# Editing a nanobody against the RecR Toprim domain

How does a binder cover an oily surface while also satisfying the charges and bare backbone beside it? That was the problem posed by this site on the Toprim domain of recombination protein RecR from Gloeothece citriformis. One target helix presented V68, T72, L75 and Y76 alongside the acidic E69 and E71. Nearby, the stretch from I32 to P40 mixed hydrophobic side chains with glycines.

Target sequence: QTLCVVADSRDVIALEKTREYQGKYHVLGGVISPMDGIGPEQLNISPLVRRVSQHQIKEVILAISPSVEGETTTLYVGQLLKPFTKVTRIAFGLP

Starting nanobody: EVQLVESGGGVVQPGGSLRLSCVASRISFPLLLMAWYRQTPGNQRDWLATILLSGRTKYADSVKGRFTVSRDNAKNTVYLQMNSLRPEDTALYYCRDFLNGYWGQGTLVTVSS

Structure prediction before any mutation:
Amino acid sequence: QTLCVVADSRDVIALEKTREYQGKYHVLGGVISPMDGIGPEQLNISPLVRRVSQHQIKEVILAISPSVEGETTTLYVGQLLKPFTKVTRIAFGLP
Amino acid sequence: EVQLVESGGGVVQPGGSLRLSCVASRISFPLLLMAWYRQTPGNQRDWLATILLSGRTKYADSVKGRFTVSRDNAKNTVYLQMNSLRPEDTALYYCRDFLNGYWGQGTLVTVSS
């Protein structure tokens, strides 16, 4: 089973339109942002780790935009998931 | 548990410059995101700048072009270069390990004529 992690539900819509991915999604509800005071505890990161650890998720694809906030979120989530599953990143929004 | 110590604060004239340092010790998790904040009496701490382990940065509009954040990962030190200082930059300046929620004790910057 493969899981695609996105920041926002609108990203699910965008990825569905590409028709390049047929698996399930996990929506974080935002990105880590010191500017906005949004830390990891305010996002659906703990539920993601629980979901991955409790199910046989063979791969997690991180599809988060490459802003400073997005890069932080990708790196943090990736480090938390490494013990449980293969983690890959879509080259989303890169030139 | 990480410990953060800021230094480099002091009194400076308007238009002057200061360089702040934040030395991290007791590190058990990579310092992926370090940030600088400042606080004036009676107000919340305001975010000023972010620097990632990679060196990638972001700035608040109020300091963009005047302040530069940098880091020396070999020394576990983050710097804030403050140029063209104004009286409204007077504040207690903090560094923060954002992902782990740790703050330094702050260093005072006073800009006065």

Every structure and every effect on binding described here came from computation, not experiment. Residues are numbered sequentially along each chain, without an antibody numbering scheme. Each mutant was made from, and compared with, the best design so far, called the reference.

1. With L33->M/F98->Y in place, the binder was predicted to underperform the reference. In the starting design, L33 in CDR1 touched target P34 and T72, while F98 in CDR3 lay against target I32, S33, P34, I38 and G39. The mutant could not be placed reliably, so there were no new contacts to show which edit was responsible.

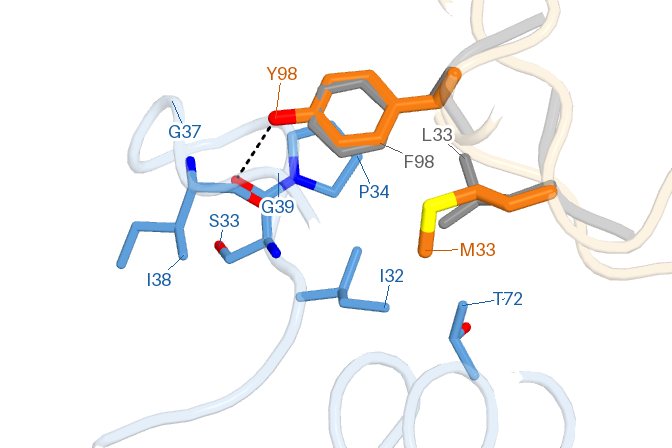
L33->M/F98->Y near target P34, I38 and T72, with old side chains in gray, new ones in orange and target residues in blue, as in all the close-ups. In every panel, a dashed line is a polar contact in that particular model; some don't hold up in repeat predictions, and the text doesn't count them.

2. The L33->M variant was a drop, with much weaker predicted binding. Again the binding geometry was uncertain. Methionine is longer and more flexible than leucine and may have settled poorly against target P34 and T72, at least with the starting residues around it.

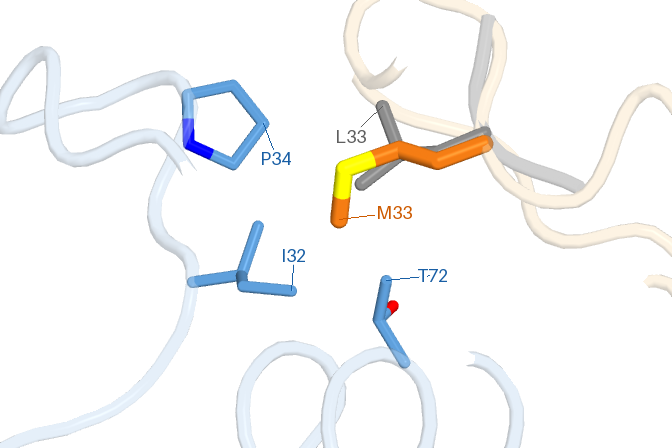
L33->M beside target I32, P34 and T72.

3. My guess from the modelling was that R56->E/L99->F greatly weakened binding. R56 in CDR2 had formed a salt bridge with target E71, hydrogen-bonded to the P66 backbone and leaned on V68. L99 in CDR3 had met target I32, P40, T72 and Y76. No dependable complex emerged, and either the charge reversal or the bulkier ring could have been the cause.

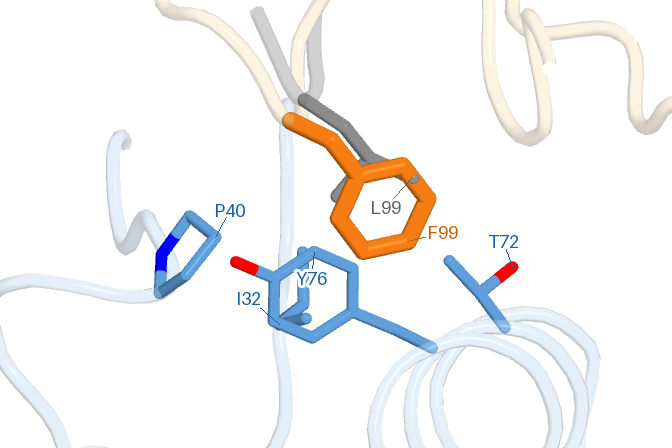
L99->F among target I32, P40, T72 and Y76.

4. Once F98->Y/N100->G was introduced, the nanobody became a tighter binder in the prediction, and this mutant became the reference. Y98 kept most of the phenylalanine's contacts and added a hydrogen bond to the backbone of target I38. Position 100 in CDR3 made no lasting target contact before or after. The new bond was an appealing explanation, though glycine may also have helped by freeing the loop.

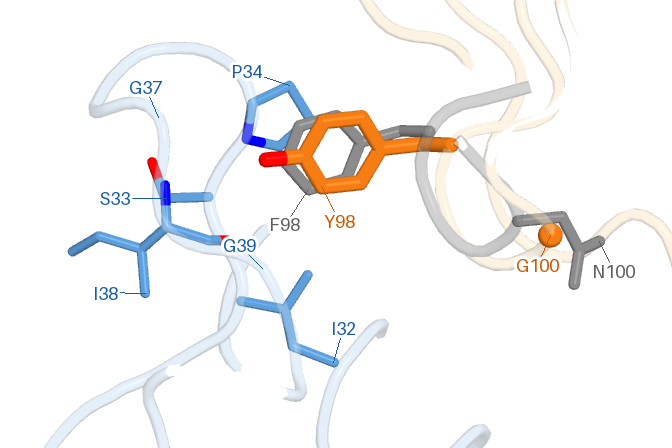
F98->Y/N100->G with target I32, S33, P34, G37, I38 and G39.

5. The L52->I form was predicted to grip the target more tightly and was carried forward. This CDR2 residue touched target V68 and E71 both before and after, so the contacts did not explain the gain. Isoleucine branches closer to the backbone, which perhaps gave a better fit with the same volume.

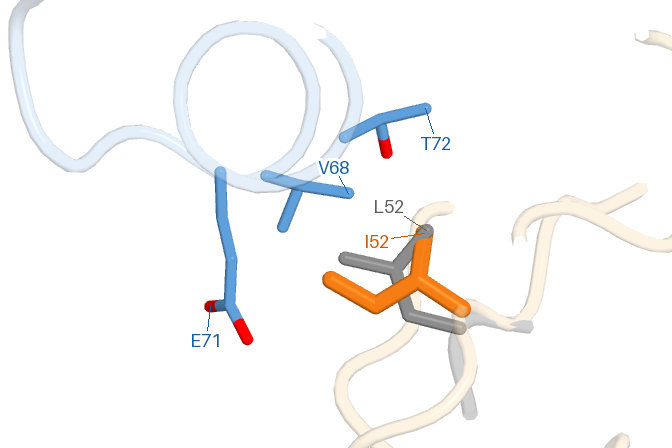
L52->I next to target V68, E71 and T72.

6. With I52->M in place, the binder fell far short of the reference in the prediction. Isoleucine had rested against target V68 and E71, whereas the methionine mutant had no trustworthy placement. Since both residues are hydrophobic, shape probably mattered here as well.

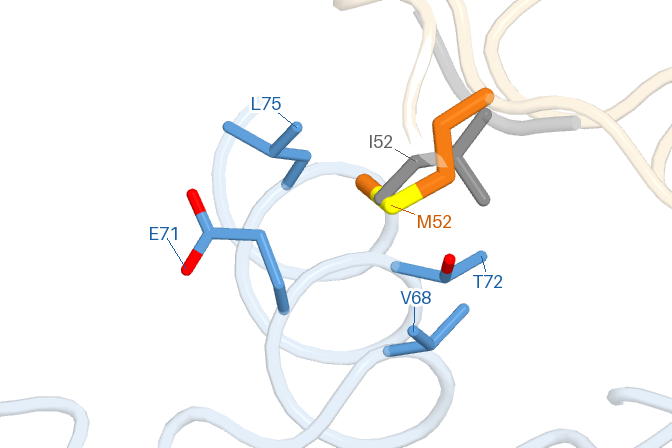
I52->M near target V68, E71, T72 and L75.

7. The L33->V/K58->E variant was one to discard, as it was expected to bind far worse. The shorter V33 still reached target T72 but lost P34. In CDR2, K58 had formed a salt bridge with target E69, and E58 now put a negative charge beside that same acid. Repulsion and lost packing were both plausible costs.

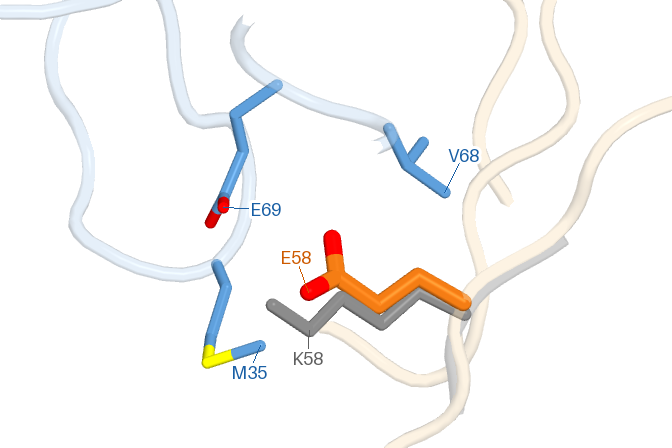
K58->E near target M35, V68 and E69.

8. My reading of the prediction was that I52->L/Y98->F weakened binding. Both reversions kept their packing partners, and binder K58 even gained contact with target V68. However, F98 had no hydroxyl and lost the hydrogen bond to the target's I38 backbone. Because leucine had already trailed isoleucine at 52, the loss could not be assigned to that bond alone.

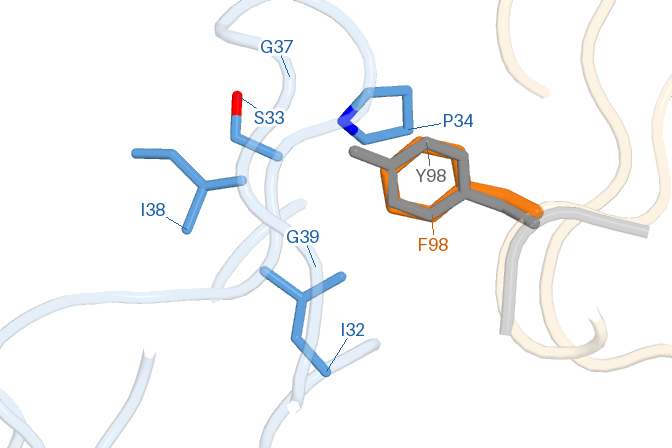
Y98->F against target I32, S33, P34, I38 and G39.

9. Once L32->I/I52->D was introduced, the modelled binding became weaker. Binder position 32 in CDR1 stayed against target L75 and Y76. D52 traded contact with target V68 and E71 for a hydrogen bond to T72, and the bonds from binder S54 to target E71 and binder R56 to the target's P66 backbone disappeared. An acid so near E71 may have unsettled CDR2, and new contacts from binder F29, P30 and T50 did not make up the difference.

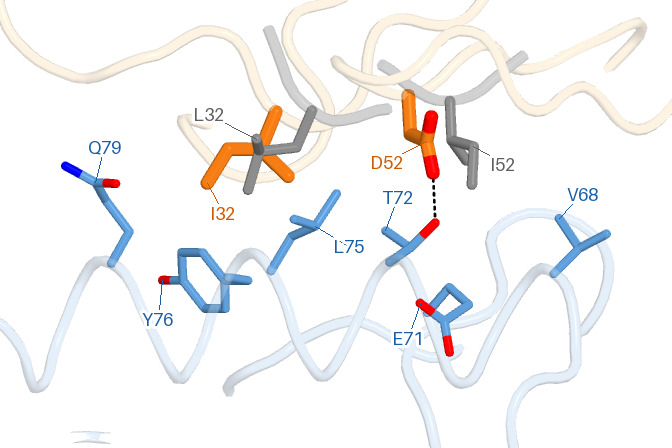
L32->I/I52->D along target V68, E71, T72, L75 and Y76.

10. The L33->M/L99->I form held the target more tightly in the prediction and became the reference. M33 touched target P34 and T72, as leucine had. I99 kept target I32 and Y76 but gave up P40, while binder Y98 gained a hydrogen bond to the backbone of target S33. L33->M alone had been very costly in the starting design, so its effect may have depended on I99 or on the edits adopted since. Alternatively, I99 may have outweighed a continuing cost.

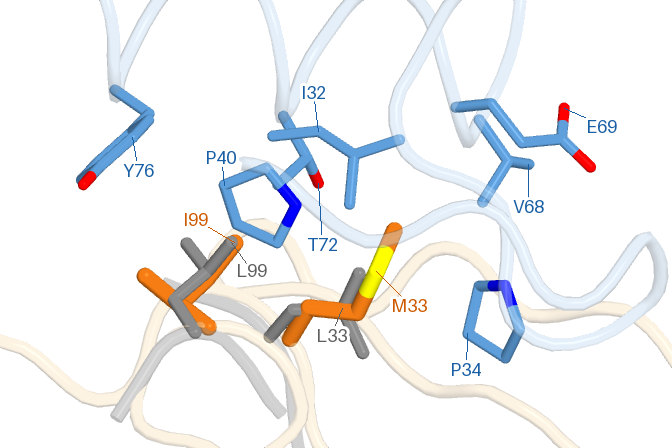
L33->M/L99->I near target I32, P34, P40, T72 and Y76.

11. With T50->I/S54->N in place, the binder was computed to trail the reference. Both positions lay in CDR2. I50 added target V68 to the threonine's contact with P34, but N54 only grazed target E71, to which serine had hydrogen-bonded. Binder R56 also lost its salt bridge to that acid. The polar losses probably outweighed the extra packing.

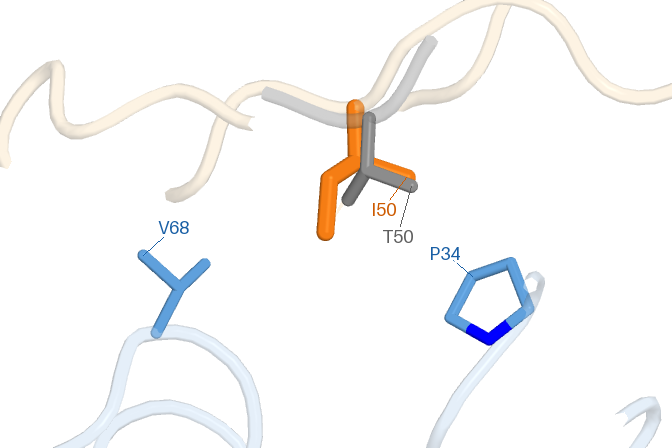
T50->I beside target P34 and V68.

12. The R56->S variant was set aside for weaker predicted binding. Serine hardly reached target V68 and E71, and it replaced neither the salt bridge to E71 nor the hydrogen bond to the P66 backbone. This single edit suggested that arginine's length and positive charge suited this end of the helix.

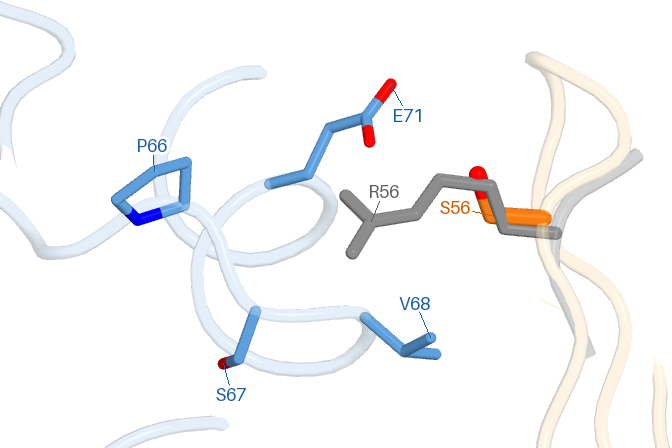
R56->S near target P66, S67, V68 and E71.

13. Going by the model, my guess was that L32->I/I52->V weakened binding. The binder's new I32 added target T72 to its contacts with L75 and Y76. V52, one carbon shorter than isoleucine, kept target V68 but lost E71. Branching near the backbone may not have been enough without the reach, though the edit at 32 could also have contributed.

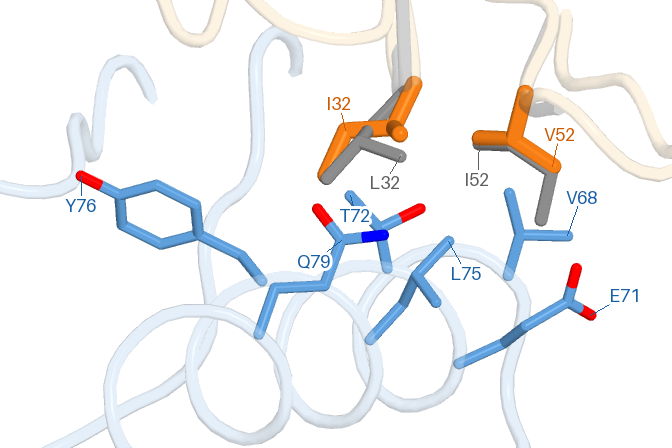
L32->I/I52->V with target V68, E71, T72, L75 and Y76.

14. Once Y98->W was introduced, the nanobody became a much weaker binder by prediction. Tryptophan touched target P34, G37, I38 and G39, but lost I32, S33 and the backbone hydrogen bonds to S33 and I38. Contacts shifted elsewhere too: binder Y37 bonded to the target's P34 backbone, while binder I99 left target I32. The larger ring seemed to rearrange the interface without replacing the tyrosine's hydroxyl.

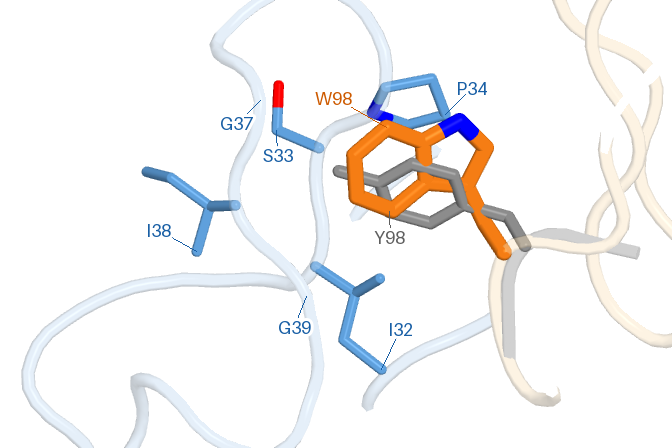
Y98->W beside target I32, S33, P34, G37, I38 and G39.

15. The I52->W/R56->G form was predicted to grip the target far less tightly. No credible arrangement of the complex was found. Tryptophan put a large ring where isoleucine had met target V68 and E71, and glycine removed the side chain that had bonded to target E71 and P66. Crowding and lost polar contacts could both have contributed.

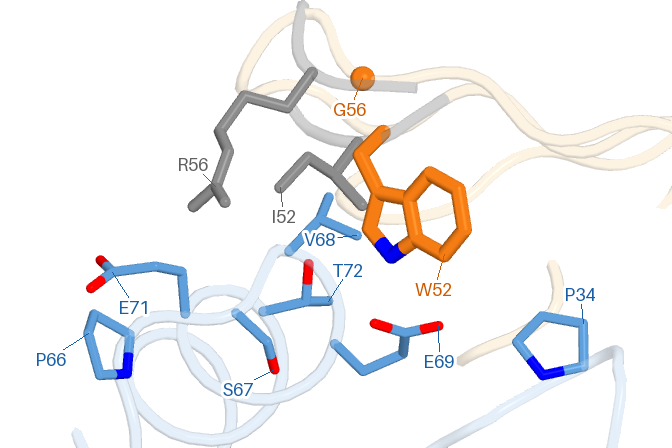
I52->W/R56->G near target P66, V68, E69 and E71.

16. With M33->F in place, the modelled binder badly underperformed the reference. Methionine had lain against target P34 and T72, but the mutant's position on the target was unresolved. A rigid ring may have been harder to accommodate there, although no contacts were available to confirm a clash.

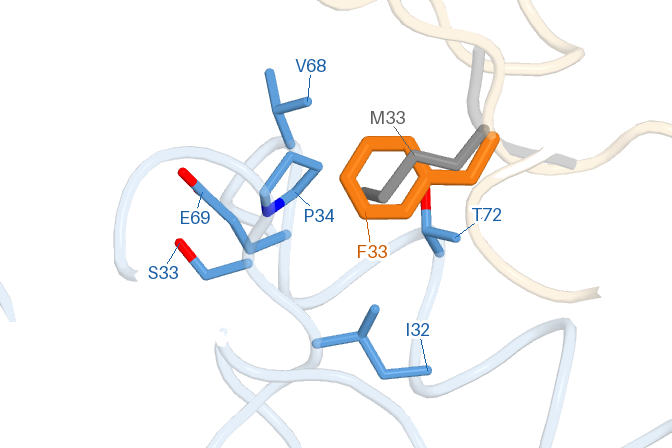
M33->F near target I32, P34, V68 and T72.

17. The A35->M variant was not a keeper, since its predicted binding was worse. Binder A35, at the end of CDR1, had only brushed target P34, and methionine made full contact. In exchange, the binder's framework residue W47 lost target P34, K58 lost its packing against target E69, and Y98 lost its bond to the target's S33 backbone. Filling the gap apparently displaced useful neighbors.

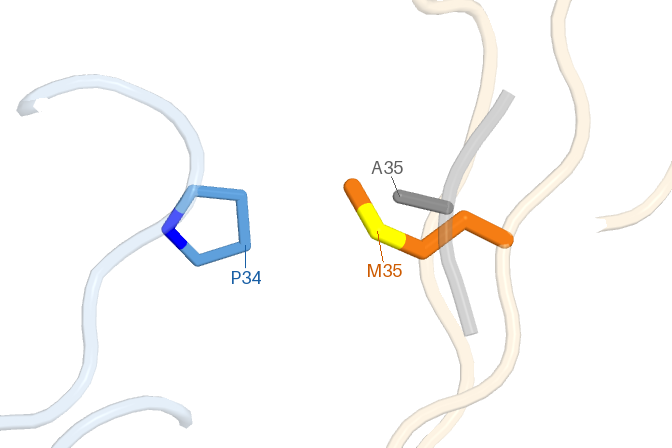
A35->M beside target P34.

18. I took the prediction to mean that L32->I/M33->Y weakened binding. Y33 still touched target P34 and T72, and the binder's I32 added target T72. Yet binder W47 came away from target P34, Y98 came away from target I32, and K58 no longer lay against target E69. The ring at 33 may have wedged these contacts apart, but its effect was not separated from that of L32->I.

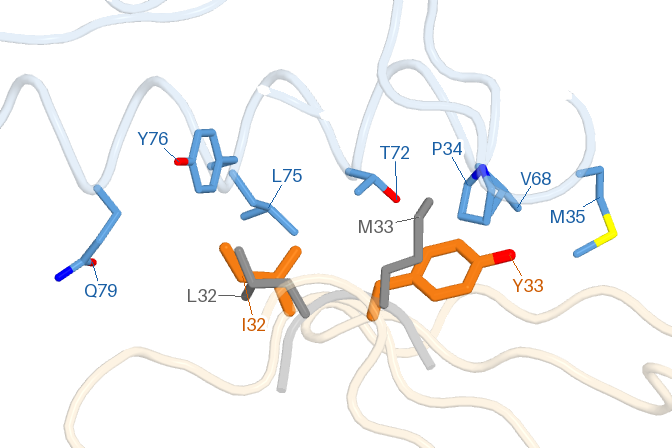
L32->I/M33->Y with target P34, T72, L75 and Y76.

19. Once I52->S/Y98->S was introduced, the computed binding became far weaker. S52 hydrogen-bonded to target E71 but gave up V68. S98 retained only target P34, losing the rest of the ring's packing and its backbone hydrogen bonds. A hydroxyl seemed of little use at 98 without a ring to hold it out, though the hydrophobic surface lost at 52 may have mattered too.

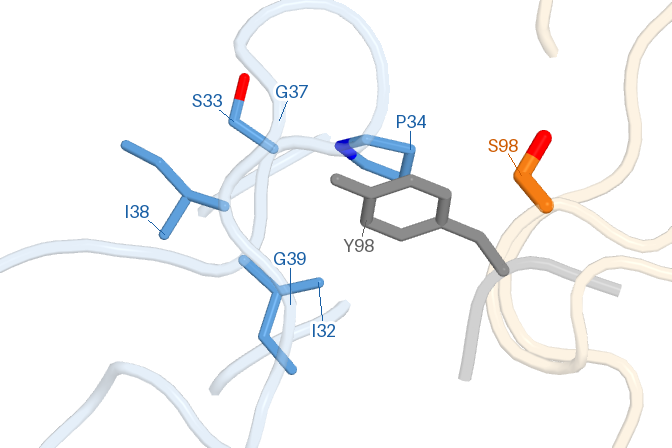
Y98->S near target I32, S33, P34, I38 and G39.

The best design overall was mutant 10, which carried L33->M/L52->I/F98->Y/L99->I/N100->G relative to the start. It was predicted to bind far better than the starting nanobody, and its interface was modelled with confidence.

Final nanobody: EVQLVESGGGVVQPGGSLRLSCVASRISFPLLMMAWYRQTPGNQRDWLATIILSGRTKYADSVKGRFTVSRDNAKNTVYLQMNSLRPEDTALYYCRDYIGGYWGQGTLVTVSS

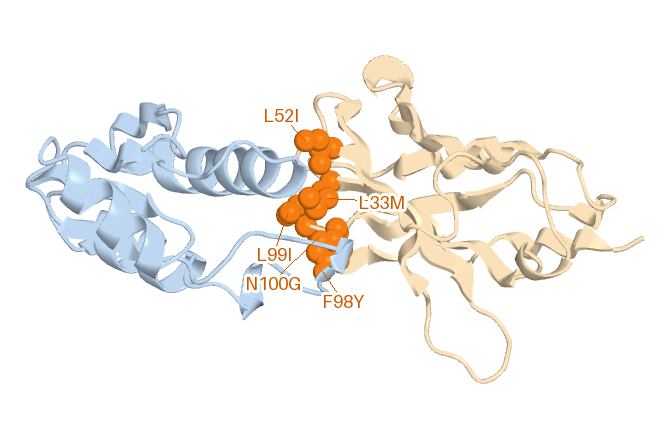
The whole final complex, with the target in pale blue, the binder in pale orange and side chains that differ from the start as orange spheres.

So what did this target want? Along its I32 to G39 stretch, the predictions favored tyrosine at binder position 98, which combined ring packing with hydrogen bonds to the target's S33 and I38 backbone. Against target V68 and E71, they favored isoleucine at binder position 52. Around the target's acids, they favored keeping binder S54 and R56 for E71, and K58 for E69.

The remaining contacts in the best prediction were mostly hydrophobic. Binder L32 met target L75 and Y76, F29 met target Y76 and Q79, and W47 met target P34 and M35. Binder M33, against target P34 and T72, and I99, against target I32 and Y76, were favored as a pair in the already improved design.

The predictions argued against mutants with acids facing the target's glutamates, a shortened side chain at binder position 56, or extra bulk near target P34, whether from rings at 33, methionine at 35 or tryptophan at 98. Overall, they favored modest changes of shape that preserved the surrounding hydrogen bonds and salt bridges.